Researcher: The target is the copper resistance protein CopC, from unclassified Gammaproteobacteria: MKTNISKLTGFVLVMAALLAAPTDRAKAAELSAPMIYVDAPVSDAPVNSPVQVTLHFEAPNGSEIDVASFQVLYRFGIFKKDITKQILRFVTLTSTGLTGSTPPDLPPGLHTLIIRIRDTQHRLGEQILSLRVDR

The starting design is an 87-residue minibinder: QFRFYLYYRALPKFRRLAEKIERIFEKALEEEEEDEEELIEKLKKEVEKELDPYPFYDFSSEDMYDFLDQVAAAAAELIAAIRRRRQ

Computed backbone of the complex, before any changes:
């Protein structure tokens, strides 16, 4: 009987914390543009090709991710090249994110990607992904 | 007088593109009146315009990355030359 009382007290405290805390912080955490999160790779440590890449997207409240707007630009020196069509052959892209791998045999070196997505209100989200390829 | 060897280093499949980019670089080197920052922005726009429609998906990833590295290296040499001339 006493362990049941402790479980009920813990349950109530958790429910109260969830209901009270998010409301006061919602405006400060409100997204003003789509967000792109890099779930993998997670460090700046050198990687070997092929590199597993996992992204997830989050749209501002009241909008959705526009999957057709997905874009990847490859940076080289001061320039950028749109390589979206090349990337799409190796990945699964949905409104929630992207999973896949780079082609095998990426050359050694630093590869910098600019990843872009828009929401249904045409707002731009952007993220930089840098891959240091060893071999 | 500055020479870019991008055309001669490029694989045959990239030579027309390399030639167009070299012409852009030569024009930028000859420009003396534009502010350096404006000149570099114009250079970025012109080179990216030539690259944007180019279909790399018919080539190996290594060939594409090697060519882009050559373009980046040539642009770095160009910028260094522009800066030397303006000192």
């Amino acid at each position: 009987m006493k362990t049941n009382i402790s479980k009920l007290t813990g349950f109530v405290l958790v429910m109260a914390a969830l209901l009270a805390a998010p409301t006061d912080r919602a405006k400060a955490a409100e997204l003003s543009a789509p967000m792109i999160y890099v779930d993998a790779p997670v460090s700046d440590a050198p990687v070997n090709s092929p590199v597993q890449v996992t992204l997830h997207f989050e749209a501002p409240n009241g909008s959705e991710i526009d999957v057709a707007s997905f874009q990847v630009l490859y940076r080289f020196g001061i320039f950028k090249k749109d390589i979206t069509k090349q990337i799409l052959r190796f990945v699964t892209l949905t409104s929630t994110g992207l999973t896949g791998s780079t082609p095998p045999d990426l050359p050694p070196g630093l590869h910098t990607l600019i990843i872009r997505i828009r929401d249904t209100q045409h707002r731009l989200g952007e993220q930089i992904l840098s891959l240091r390829v060893d071999r | 007088q500055f020479r870019f060897y991008l055309y001669y280093r490029a694989l045959p499949k990239f030579r027309r593109l390399a030639e167009k980019i070299e012409r852009i670089f030569e024009k930028a080197l000859e420009e003396e009146e534009e502010d350096e920052e404006e000149l570099i922005e114009k250079l970025k726009k012109e080179v990216e315009k030539e690259l944007d429609p180019y279909p790399f998906y018919d080539f190996s990833s290594e060939d594409m990355y090697d060519f882009l590295d050559q373009v980046a290296a040539a642009a770095a040499e160009l910028i260094a030359a522009i800066r030397r001339r303006r000192q």

Where do they meet?

Modeller: The binder's three helices gather around target Tyr74, Phe76, Ile78 and Phe79. Helix 3 also reaches target Leu106 and Pro107, while a binder loop meets target Lys81 and Gln86. All structures and outcomes here are computed predictions, with no binding measured.

Researcher: Is the binder weaker with tryptophan in place of Glu48, proline in place of Leu51, phenylalanine in place of Tyr54 and phenylalanine in place of Ala75?

Modeller: Yes, it is predicted to be far weaker. The original residues touch target Phe76 and Phe79 through Lys81, but the variant cannot be placed reliably. Proline may disrupt helix 2, though no substitution is isolated.

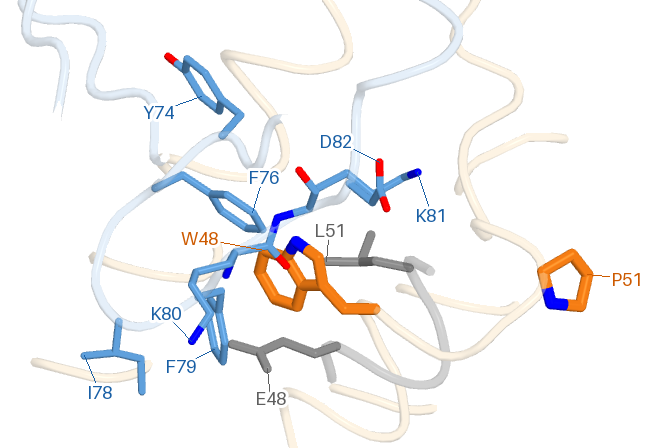
Tryptophan and proline in place of Glu48 and Leu51, overlaid on the earlier pose near target Phe76 and Phe79, with old side chains gray, new ones orange and target residues blue. Throughout, dashed lines are the polar contacts of just the one model drawn; the text follows the consensus of the predictions, so the two can differ.

Researcher: Is it an improvement or a regression to put methionine in place of Phe25, glutamate in place of Asp52, arginine in place of Leu68 and tryptophan in place of Val71?

Modeller: A large predicted regression, with no dependable pose. Binder Phe25, Leu68 and Val71 cover the target's aromatic patch, where added charge and bulk probably fit poorly.

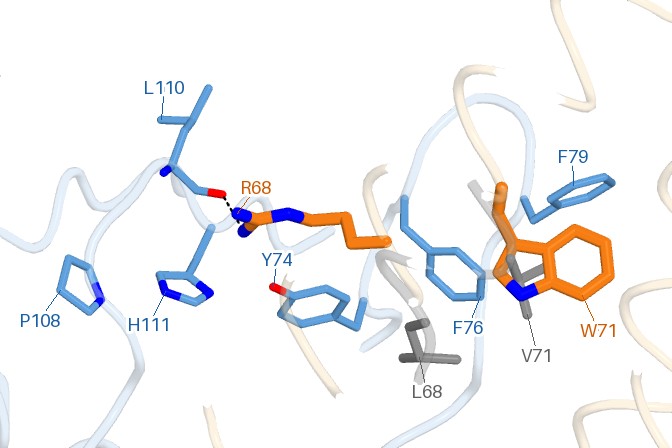
Arginine and tryptophan in place of Leu68 and Val71, near target Tyr74, Phe76 and Phe79.

Researcher: Tell me whether aspartate in place of Pro55, with glycine in place of Ala72, affects binding.

Modeller: It seems to: predicted binding weakens sharply. Binder Pro55 grazes target Gln86 and Ala72 rests on target Phe76, whereas the variant's placement is uncertain. Losing proline may loosen the loop.

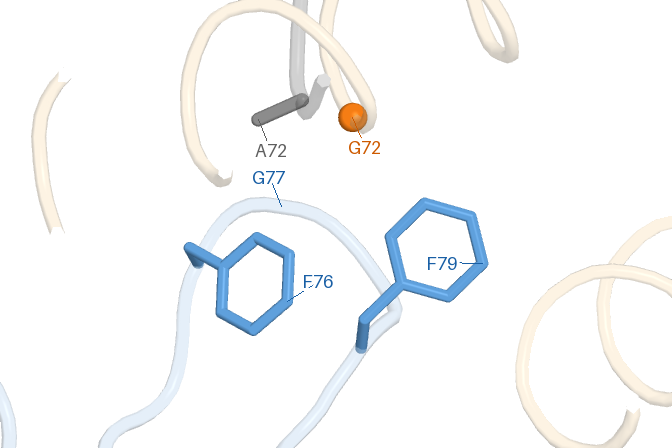
Glycine in place of Ala72, overlaid on the earlier pose near target Phe76.

Researcher: Does binding weaken with arginine in place of Phe25, threonine in place of Ser61, phenylalanine in place of Tyr65 and tyrosine in place of Ala72?

Modeller: Yes, greatly, in the prediction, and no convincing complex forms. Arginine replaces a ring against target Phe79, and tyrosine may crowd target Phe76 where alanine fits.

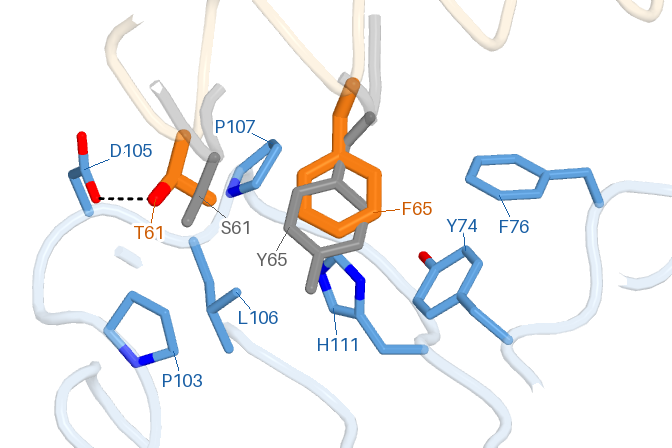
Phenylalanine and threonine in place of Tyr65 and Ser61, near target Tyr74, Pro103 and Pro107.

Researcher: Is alanine in place of Glu62, with leucine in place of Tyr65, a gain or a loss?

Modeller: A predicted gain, and this becomes the working design. On helix 3, Glu62 only brushes target Pro107, whereas alanine sits against target Asp105, perhaps easing repulsion between acids. Leucine keeps tyrosine's contacts with target Tyr74 and Pro107 but gives up Leu106. Either substitution could be responsible.

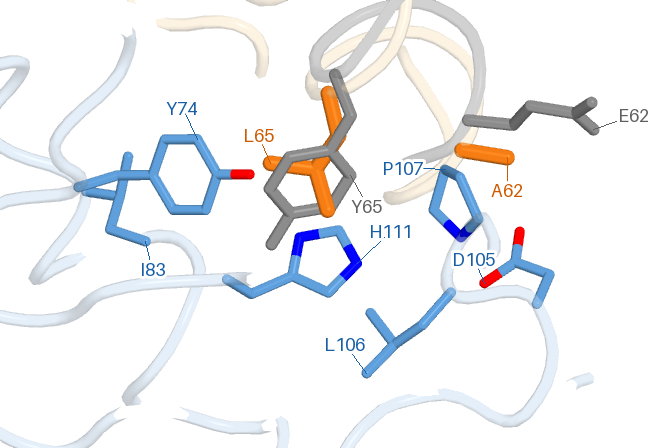
Leucine and alanine in place of Tyr65 and Glu62, near target Tyr74, Asp105 and Pro107.

Researcher: Does valine in place of Leu68, with tyrosine in place of Ala75, make a difference?

Modeller: Yes, modelled binding falls steeply. Valine keeps target Phe76 but loses Tyr74, tyrosine reaches target Ile78 as well as Phe79, and the binder shifts. Helix 3 may need the original pattern of side-chain sizes.

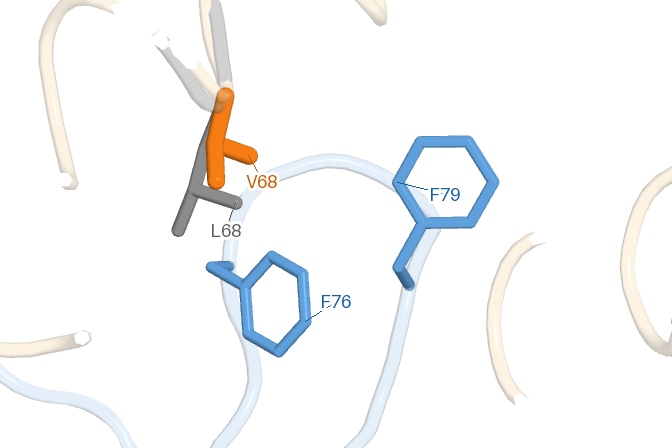
Valine in place of Leu68 near target Phe76 and Phe79, with the old binder overlaid on the new pose.

Researcher: Would isoleucine in place of Leu43 and lysine in place of Glu48 make a weaker binder?

Modeller: Yes, a far weaker one is predicted, with no settled pose. Leu43 skims target Ile78 and Phe79, while Glu48 hydrogen-bonds to the backbone of target Lys80. A positive charge may be unwelcome near the target's lysines.

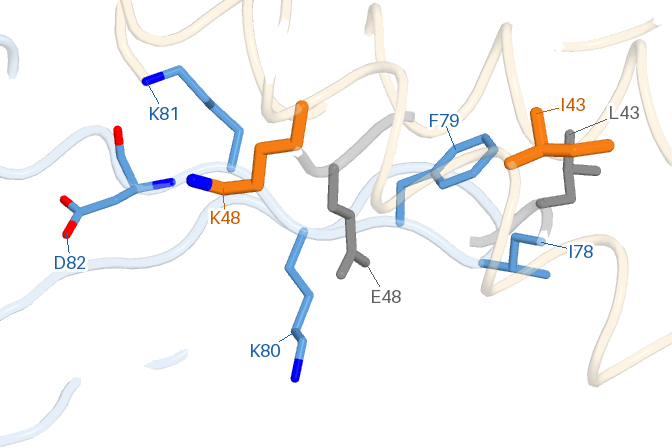
Lysine and isoleucine in place of Glu48 and Leu43, overlaid on the earlier pose near target Phe79 and Lys80.

Researcher: Is phenylalanine in place of Ile40, with valine in place of Leu68, better or worse?

Modeller: Far worse, as computed, and the binder sits differently. Phenylalanine firms up a faint contact with target Ile78, while valine trades target Tyr74 for Phe79. Both steps with valine lose that tyrosine contact, suggesting leucine's reach matters.

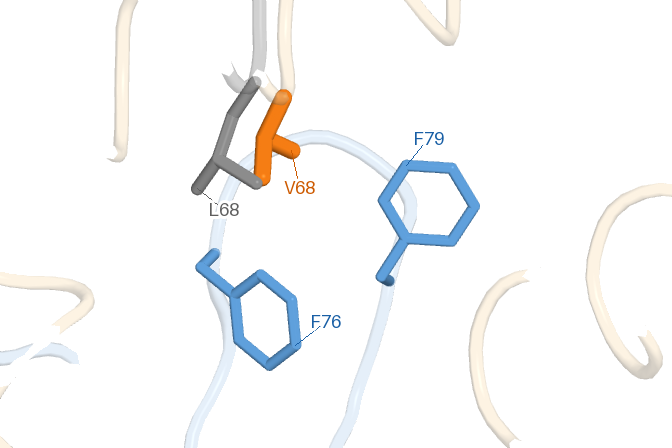
Valine in place of Leu68 beside target Phe76 and Phe79, with the old binder laid onto the new pose.

Researcher: Tell me whether glutamate in place of Val47 and asparagine in place of Leu51 affect binding.

Modeller: They seem to: expected binding drops sharply, and the pose becomes unreliable. These helix 2 positions cover target Phe79 and Phe76, and polar groups would probably be costly to bury against those rings.

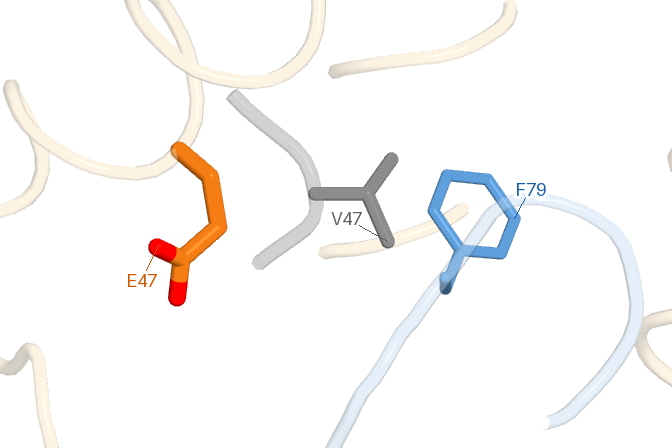
Glutamate in place of Val47, overlaid on the earlier pose near target Phe79.

Researcher: Is binding weaker with alanine in place of Leu43 and isoleucine in place of Glu48?

Modeller: Yes, much weaker by prediction, without a trustworthy pose. Both original residues border target Phe79. Alanine may leave a gap and branched isoleucine may fit awkwardly, but the contacts don't settle it.

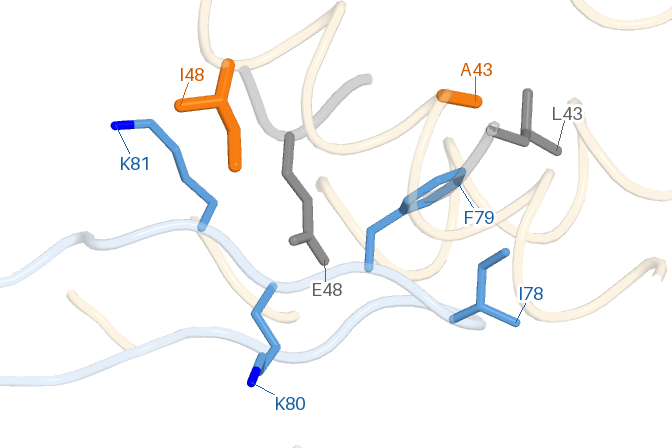
Isoleucine and alanine in place of Glu48 and Leu43, overlaid on the earlier pose near target Ile78 and Phe79.

Researcher: Is aspartate in place of Tyr57, with glycine in place of Ala72, an improvement or a regression?

Modeller: A predicted improvement, and both join the working design. Loop position 57 loses steady contact with target Lys85, Gln86 and Arg89, and glycine only grazes target Phe76. The benefit may lie elsewhere: binder Met64 now meets target Gln86, and binder Asp69 hydrogen-bonds to target Tyr74. Since glycine is tolerated here, its earlier setback may reflect replacing Pro55.

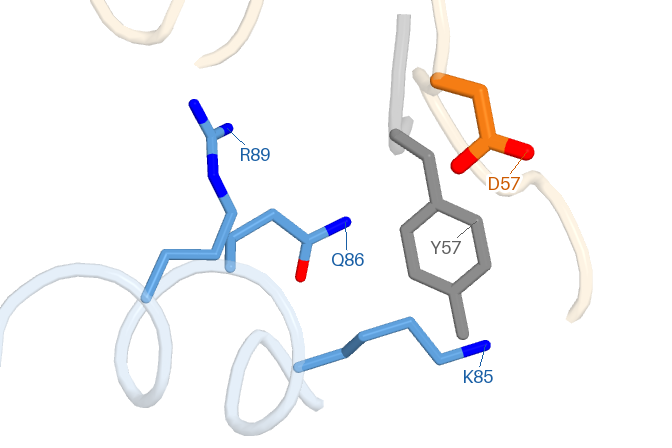
Aspartate in place of Tyr57, near target Lys85, Gln86 and Arg89.

Researcher: Does binding change with glutamate in place of Arg15, isoleucine in place of Ala28, arginine in place of Lys44 and leucine in place of Ser61?

Modeller: It seems to: predicted binding improves, and all four are kept. Leucine settles on target Phe90 and Pro103, a nonpolar surface that serine scarcely reaches. Arginine touches target Ile78 as well as lysine's partner, Phe79. Positions 15 and 28 on helix 1 make no lasting target contact, though they could contribute indirectly.

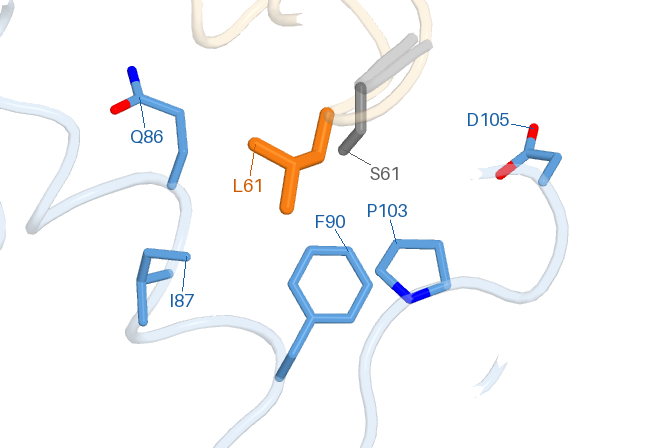
Leucine in place of Ser61, near target Phe90 and Pro103.

Researcher: Do serine in place of Asp66 and glutamate in place of Ala76 weaken the binder?

Modeller: It is predicted to be about equivalent, so the working design stands. Serine loosens the contact with target Pro107, and glutamate newly brushes target Gly77 and Ile78. Backbone hydrogen bonds gained with target Lys81 may offset contacts lost by binder Asp57 and Met64.

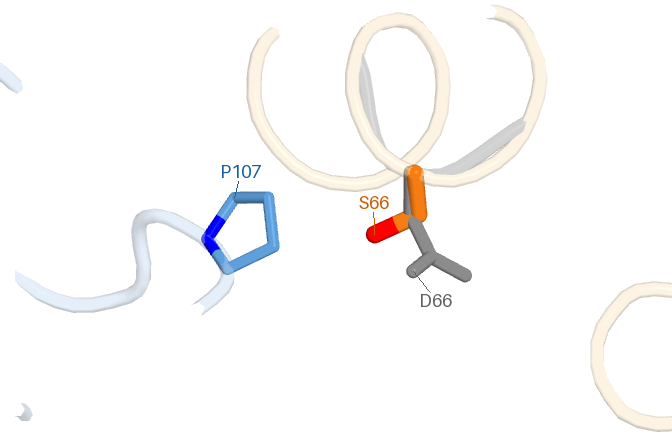
Serine in place of Asp66, near target Pro107.

Researcher: Is lysine in place of Leu51, with proline in place of Asp66, a step forward or back?

Modeller: Back, in predicted binding. Lysine gives up leucine's packing against target Phe76 and merely skims target Lys81, a like charge. Proline still touches target Pro107 but may strain helix 3.

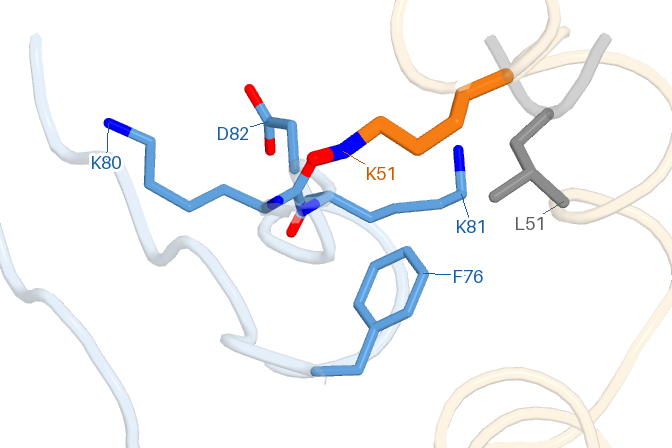
Lysine in place of Leu51, near target Phe76 and Lys81.

Researcher: Tell me whether serine in place of Glu48 and isoleucine in place of Leu51 affect binding.

Modeller: They don't appear to in the prediction, and neither is kept. Isoleucine retains target Phe76 and adds Lys81. Serine loses the hydrogen bond to target Lys80 and most contact with Phe79, so that bond seems dispensable here.

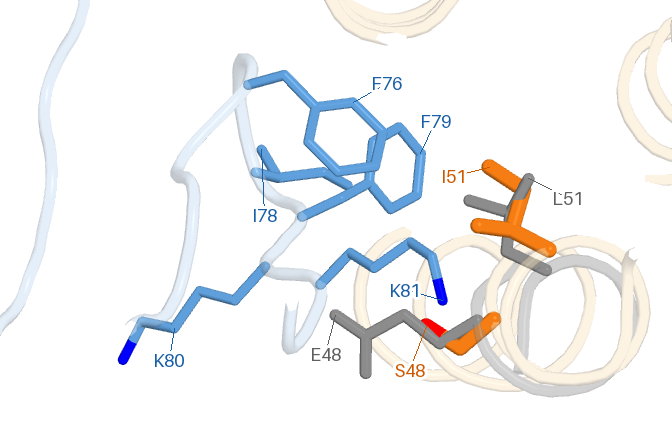
Isoleucine and serine in place of Leu51 and Glu48, near target Phe76, Phe79 and Lys80.

Researcher: Is the binder weaker with glutamate in place of Asp57 and aspartate in place of Ala75?

Modeller: Yes, far weaker as modelled, with no clear pose. In the current working design, Asp57 forms a salt bridge with target Lys85 and a hydrogen bond with target Gln86. Glutamate preserves that charge, so the likelier cause is an acid replacing alanine against target Phe79.

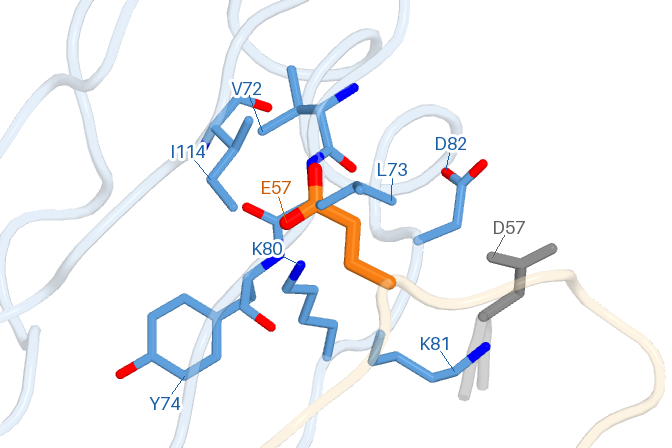
Glutamate in place of Asp57, overlaid on the earlier pose, with target Tyr74, Lys80, Lys81 and Asp82.

Researcher: Which design comes out best?

Modeller: The working design, predicted to bind far better than the start: QFRFYLYYRALPKFERLAEKIERIFEKILEEEEEDEEELIEKLRKEVEKELDPYPFDDFSLADMLDFLDQVGAAAAELIAAIRRRRQ

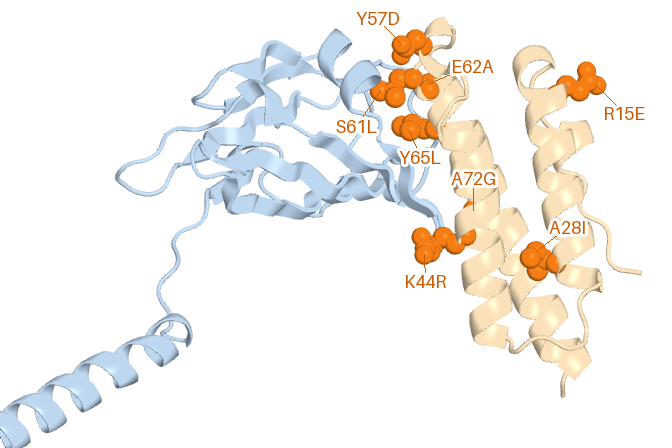
The final complex, with the target pale blue, the binder pale orange and side chains that differ from the start as orange spheres.

Researcher: What does this target want from a binder?

Modeller: The predictions favor nonpolar cover for target Tyr74, Phe76, Ile78 and Phe79, supplied by binder Leu43, Val47, Leu68, Val71, Ile79, a small Ala75, and leucine or isoleucine at 51. Binder Leu61, Ala62 and Leu65 extend that cover toward target Phe90, Pro103, Asp105 and Pro107. Around it, they favor binder Arg44, Asp57 and Asp69, with glutamate or serine at 48.

They disfavor charge against the aromatic rings, proline in the contacting helices, valine at 68, and lysine or bulky nonpolar residues at 48. Every step combines substitutions, so each single-position preference remains an inference.